The target is arsenate reductase, with this sequence: MEIWLNPACSKCRSAVDLLNEAGAEYTVRRYLEQPPTAAELREVLSRLGLEPWDITRTQEPEAAELGIGGWERTDATRERWIEALAERPRLIQRPIITADDGTALVGRSEEAVREAVARSGRDDR

The starting design is a 90-residue helical minibinder: LKNLLEYMGFDANSPRDMYNYDILMDMYEDLMELIEKYLPKLSEKELKKLVKKNFEKLWEEHQKMFDVNFSDEEKDKAFELFLYLVMQNR

Co-folded model of the target and the binder:
Amino acid sequence: MEIWLNPACSKCRSAVDLLNEAGAEYTVRRYLEQPPTAAELREVLSRLGLEPWDITRTQEPEAAELGIGGWERTDATRERWIEALAERPRLIQRPIITADDGTALVGRSEEAVREAVARSGRDDR
Amino acid sequence: LKNLLEYMGFDANSPRDMYNYDILMDMYEDLMELIEKYLPKLSEKELKKLVKKNFEKLWEEHQKMFDVNFSDEEKDKAFELFLYLVMQNR
């Protein structure tokens, strides 16, 4: 299990607390310090089952500077969104938890974090 | 981004100031998650009251969670910034 987090994020701290309470084994990626590449973002979006605009923090001041909230959200624009997230990792929604079954979730709710734990322990007997 | 950092008195080259900036933007995001469904429904006056109420609660929670001690001046600036950003998202 891997968690992409920002230590300055309240939802990230809540998610880590839940993982620790569950006795989960996980690695941490501080993605502001080690920004994901476009390739890593394509992979994680595939595991999430989401589009890049679904994980873009449009309230960030950097989003306003780009005008990214007004970009079209189509197959033709998907790569432009991915490149923007790679270049400006503060725009990436967090935390992102990749479960051991290879799926990913945005861990901004207790339910989502518990689901990631369940997917990581499901067949670990 | 530069204008907001200057408004808050934060230095983009200071890791501490950028950490504090990230805490404030996290708090703003939590605020928006609580209120965004009301943006098209409320008057400016009603929205300001809703923002203030939620800001006070989130401010206390974030200072405790991150063990930070922002000044009263920083709090006042953060509230005005958040109100400005909320009104821009209407």

The site is rich in positive charge. A target loop carrying P7, A8 and C9 runs into a helix bearing S10, K11 and R13, while R57, R90, R94 and R108 complete a basic surface flanked by the stretch from Q59 to E65. The binder's second helix faces it with the acidic residues D22, D26, E29, D30 and E33. Binder M65 and F66, on the third helix, lie against target S10 and R13, and binder L4, Y21 and M25 gather around target P61.

All structures and outcomes here are computed, and none rests on a measured affinity. Each trial edits the baseline, the best design so far, and only an improvement is carried forward.

With N to Q at position 89, the binder may well hold the target just as before. Neither amide, on the fourth helix, makes a lasting contact with the target. A hydrogen bond appears between binder Y21 and target E60 without evident benefit, and the starting design remains the baseline.

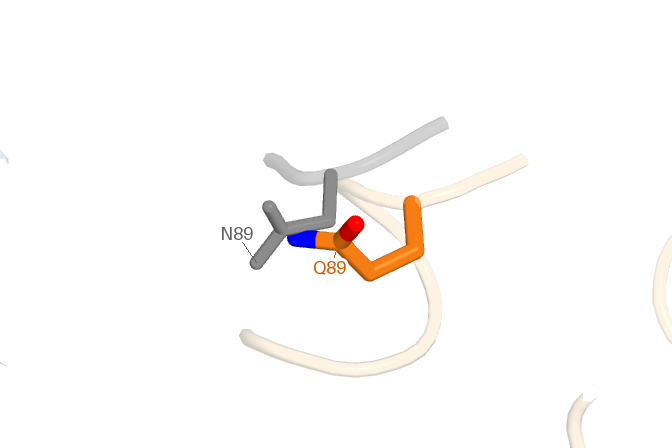
N to Q at binder position 89, with the old side chain gray and the new one orange; target residues, blue in close-ups, are too distant to appear here. Only one of the repeated predictions is pictured each time, with dashes for its possible hydrogen bonds; the text follows the consensus of the predictions, so the two can differ.

The predicted effect of E to Y at position 29, judged against the baseline, is a reduction in binding. The glutamate, on the second helix, forms salt bridges with target R57, R94 and R108 and a hydrogen bond with Q93. Tyrosine still bonds to Q93 and rests against target R57 and Q59, but it brings no charge to the arginine cluster, which probably explains the loss.

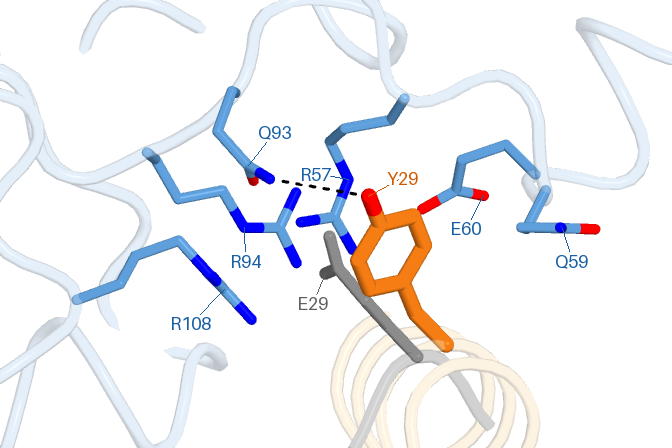
E to Y at position 29, with target R57, Q59, Q93, R94 and R108.

Once I to T at position 23 is in place, the binder is expected to grip the target more loosely. Both side chains sit against target A8 from the second helix. The contact survives, so the likely difference is its quality: the smaller, more polar threonine is a poorer cover for an alanine methyl group.

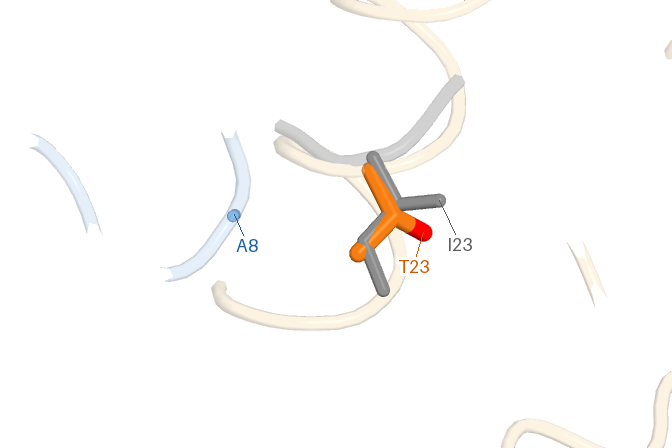
I to T at position 23, with target A8.

E to T at position 29 likely makes a poorer binder than the baseline. Threonine hydrogen-bonds to target R57 and touches Q59, but gives up the salt bridges and the bond to Q93. A large neutral residue and a small one have now both fallen short, suggesting that this position depends on a carboxylate that reaches the arginines.

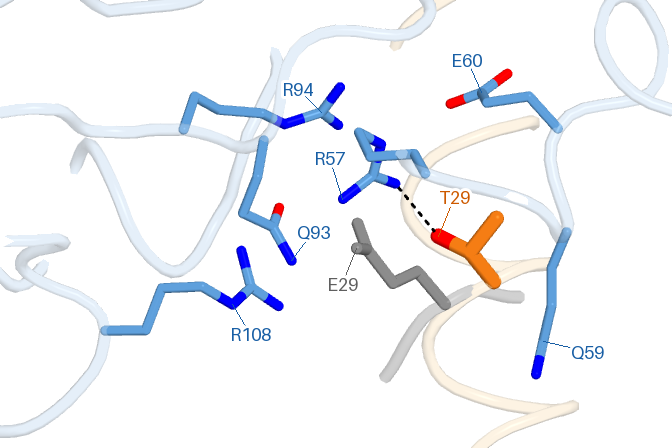
E to T at position 29, with target R57, Q59, Q93, R94 and R108.

D to E at position 30 is predicted to leave the binder about as able to bind the target. The aspartate hydrogen-bonds to target S10 and pairs with K11 and R108, whereas the longer glutamate keeps only the bond to S10. The salt bridges at this position seem to contribute little on balance.

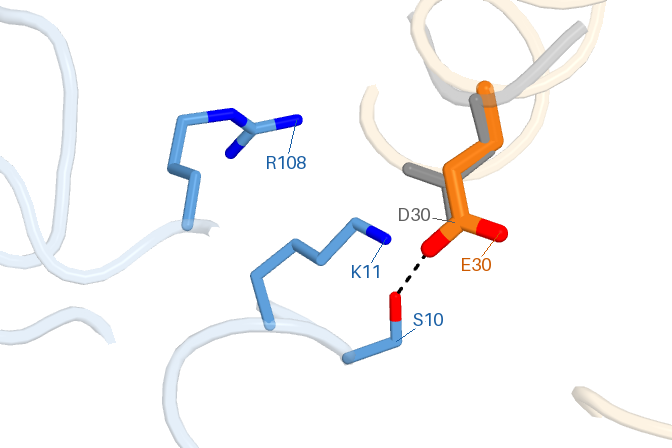
D to E at position 30, with target S10, K11 and R108.

With D to A at position 22, the modelled binder holds the target far less avidly. The aspartate forms a salt bridge with target R90, while alanine merely grazes A8. Farther along the helix, binder D30 and E33 lose their pairing with target K11, and D26 no longer nestles against target S10. The R90 bridge may therefore help seat the whole helix.

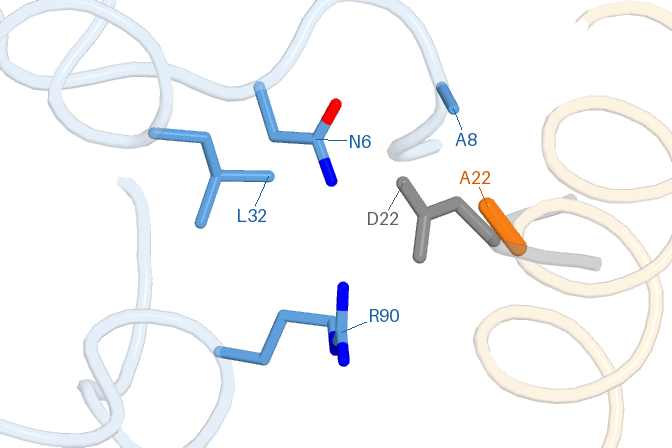
D to A at position 22, with target N6, A8, L32 and R90.

The computed effect of E to R at position 33 on binding is roughly neutral. Salt bridges to target K11 and R108 give way to a positive charge close to K11, and binder D30 also loses its bridge to that lysine. These changes look unfavorable and do not explain why the reversal is tolerated.

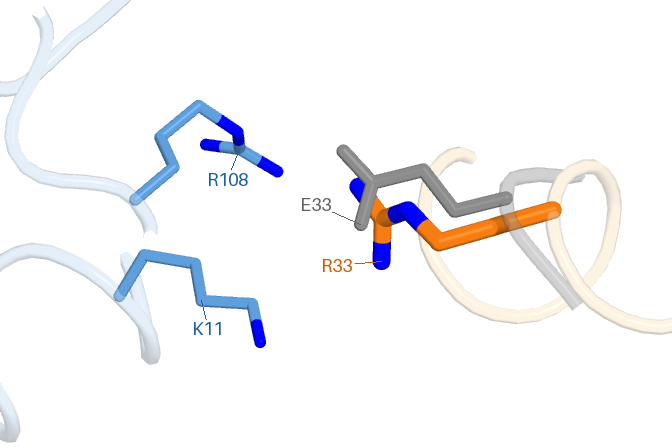
E to R at position 33, with target K11 and R108.

Once L to M at position 85 is in place, the binder is predicted to hold the target more tightly, and this variant becomes the baseline. Neither residue, on the fourth helix, keeps steady contact with the target. Elsewhere, hydrogen bonds form from binder Y21 to target E60 and from binder N89 to target Q59. The flexible methionine may let the helices settle differently, although the Y21 bond arose earlier without a gain and the cause remains uncertain.

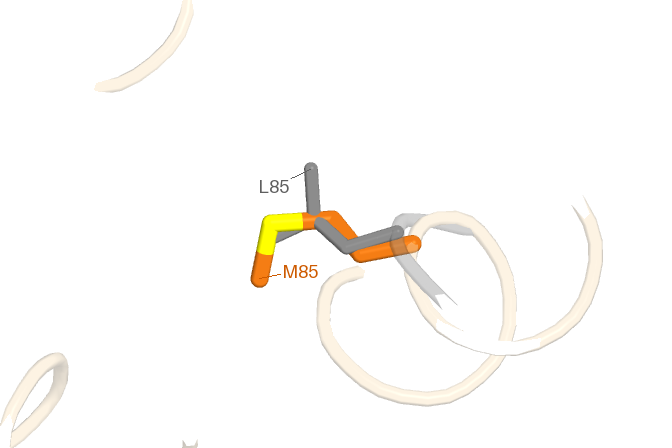
L to M at position 85, with no target residue near enough to show.

Y to E at position 21 likely gives a far poorer binder than the new baseline. The tyrosine, on the second helix, lies against target P61 and hydrogen-bonds to E60. Glutamate does neither, and binder L1 and L4 also lose their hold on target P61, E62 and E65. Removing a ring from the proline and placing an acid near the target's glutamates plausibly releases this edge of the interface.

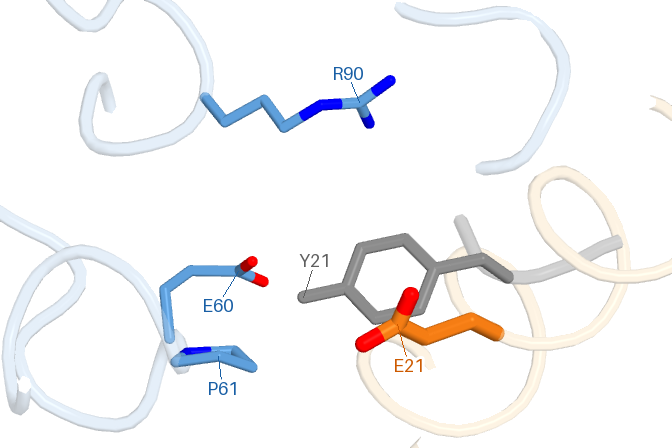
Y to E at position 21, with target E60, P61 and R90.

D to N at position 30 is expected to leave the binder better able to bind the target, and it joins M85 in the baseline. Asparagine keeps the hydrogen bond to target S10 and trades the salt bridges with K11 and R108 for a hydrogen bond to K11. Binder N89 meanwhile lets go of target Q59. A neutral amide may cost less to strip of water than aspartate or glutamate, and may ease repulsion among the binder's crowded acids.

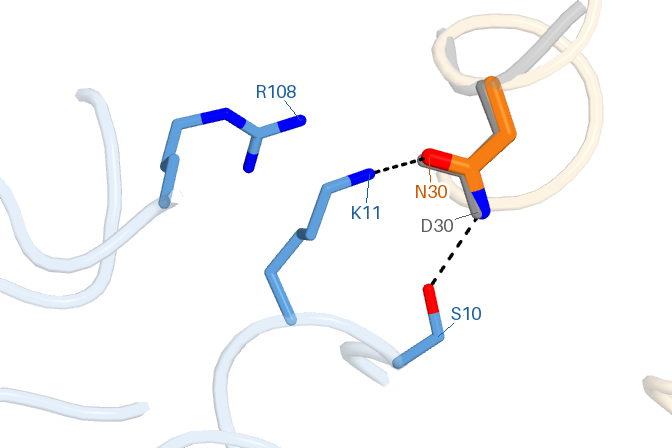
D to N at position 30, with target S10, K11 and R108.

With N to H at position 54, predicted binding stays much as before. This third-helix position has no persistent partner on the target with either side chain, so the imidazole ring presumably has nothing to add.

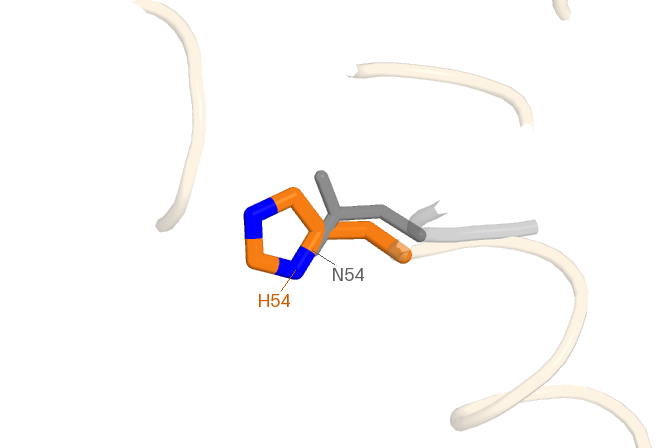
N to H at position 54, with no target residue in range.

Judged against the baseline, the modelled effect of S to D at position 14 is neutral. Neither residue engages the target from this binder loop. Extra negative charge here apparently gains nothing from the basic site.

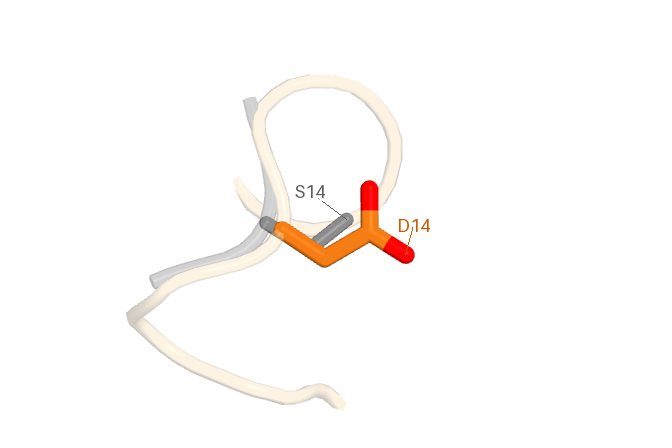
S to D at position 14, with no target residue near enough to show.

Once N to Q at position 89 is made again, now alongside M85 and N30, the binder is expected to bind as before. As on the starting design, neither amide has a stable target contact, and N89 stays.

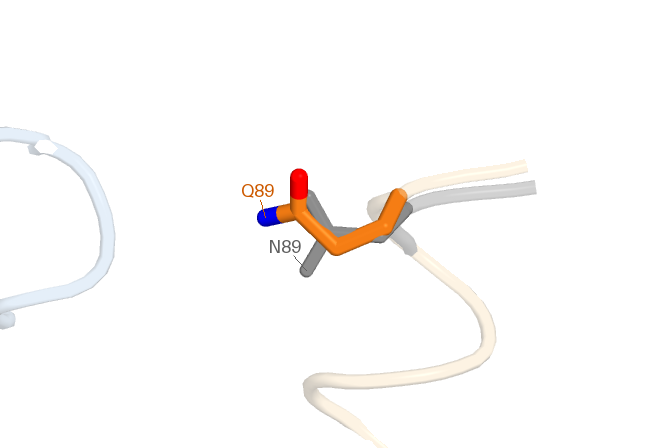
N to Q at position 89, with no target residue in range.

F to Y at position 66 likely yields a poorer binder than the baseline. Phenylalanine fits against target A8, C9, S10 and R13. Tyrosine hydrogen-bonds to the backbone of A8, C9 and S10, but remains packed only against A8 and R13. The new bonds perhaps fail to repay the cost of dehydrating the hydroxyl and disturbing the ring's fit.

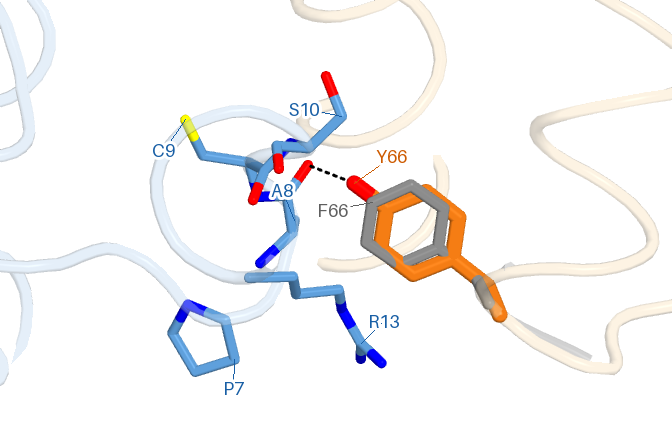
F to Y at position 66, with target P7, A8, C9, S10 and R13.

L to N at position 1 is predicted to leave the binder about as able to bind the target. Leucine leans on target E62 and makes a backbone hydrogen bond to E65, while asparagine makes no lasting contact. Binder M32 also leaves target Q59, as binder N89 regains its bond there. Either these shifts offset each other or the terminal contacts matter little, and L1 stays.

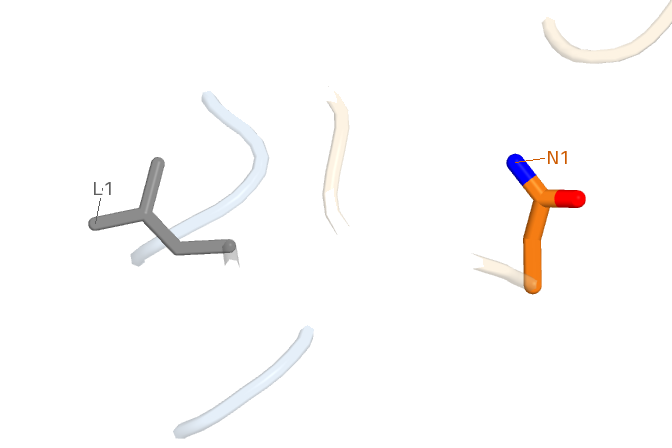
L to N at position 1, with the old binder laid onto the new pose and no target residue near enough to show.

With D to E at position 76, the binder may well bind just as before. Both acids, on the fourth helix, lack a steady target partner, consistent with the unchanged prediction.

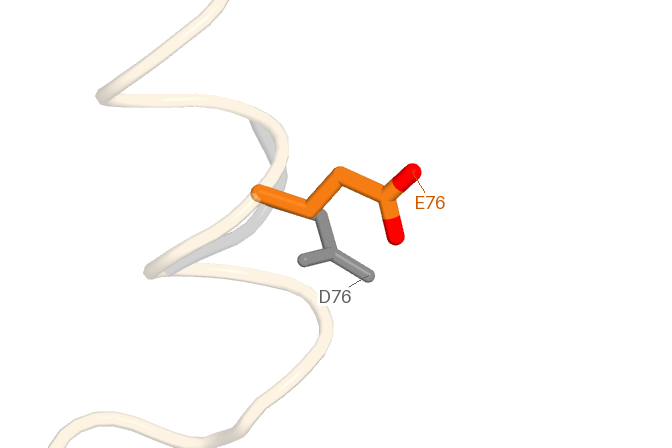
D to E at position 76, with no target residue in range.

The best design carries L to M at position 85 and D to N at position 30. It is predicted to bind better than the starting design, and its interface is modelled with confidence.

Its sequence is: LKNLLEYMGFDANSPRDMYNYDILMDMYENLMELIEKYLPKLSEKELKKLVKKNFEKLWEEHQKMFDVNFSDEEKDKAFELFLYMVMQNR

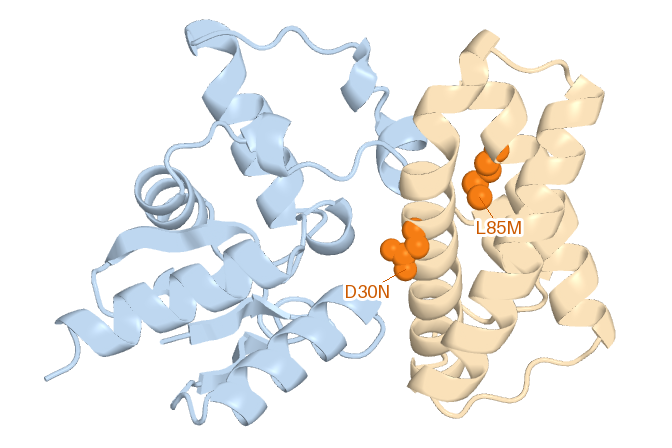
The whole final complex, with the target pale blue, the binder pale orange, and the changed side chains N30 and M85 as orange spheres.

Against this target, the predictions favor precisely placed acids on the binder's second helix: D22 facing target R90, and E29 among target R57, R94 and R108. Binder D26 also engages target S10 and R94, though no trial tests it. Other charge pairs seem dispensable, since position 33 tolerates reversal and position 30 does best, of the residues tried, with a neutral amide bonded to target S10 and K11.

Around this polar center, the predictions favor binder Y21 beside target E60 and P61, nonpolar I23 against target A8, and F66 over target A8 to S10 and R13. Methionine at position 85 appears to help indirectly, while the other edits away from the interface change little. The edits to avoid are those that remove the charge at binder position 22 or 29, put an acid at 21, or bring a hydroxyl into the nonpolar contacts at 23 and 66.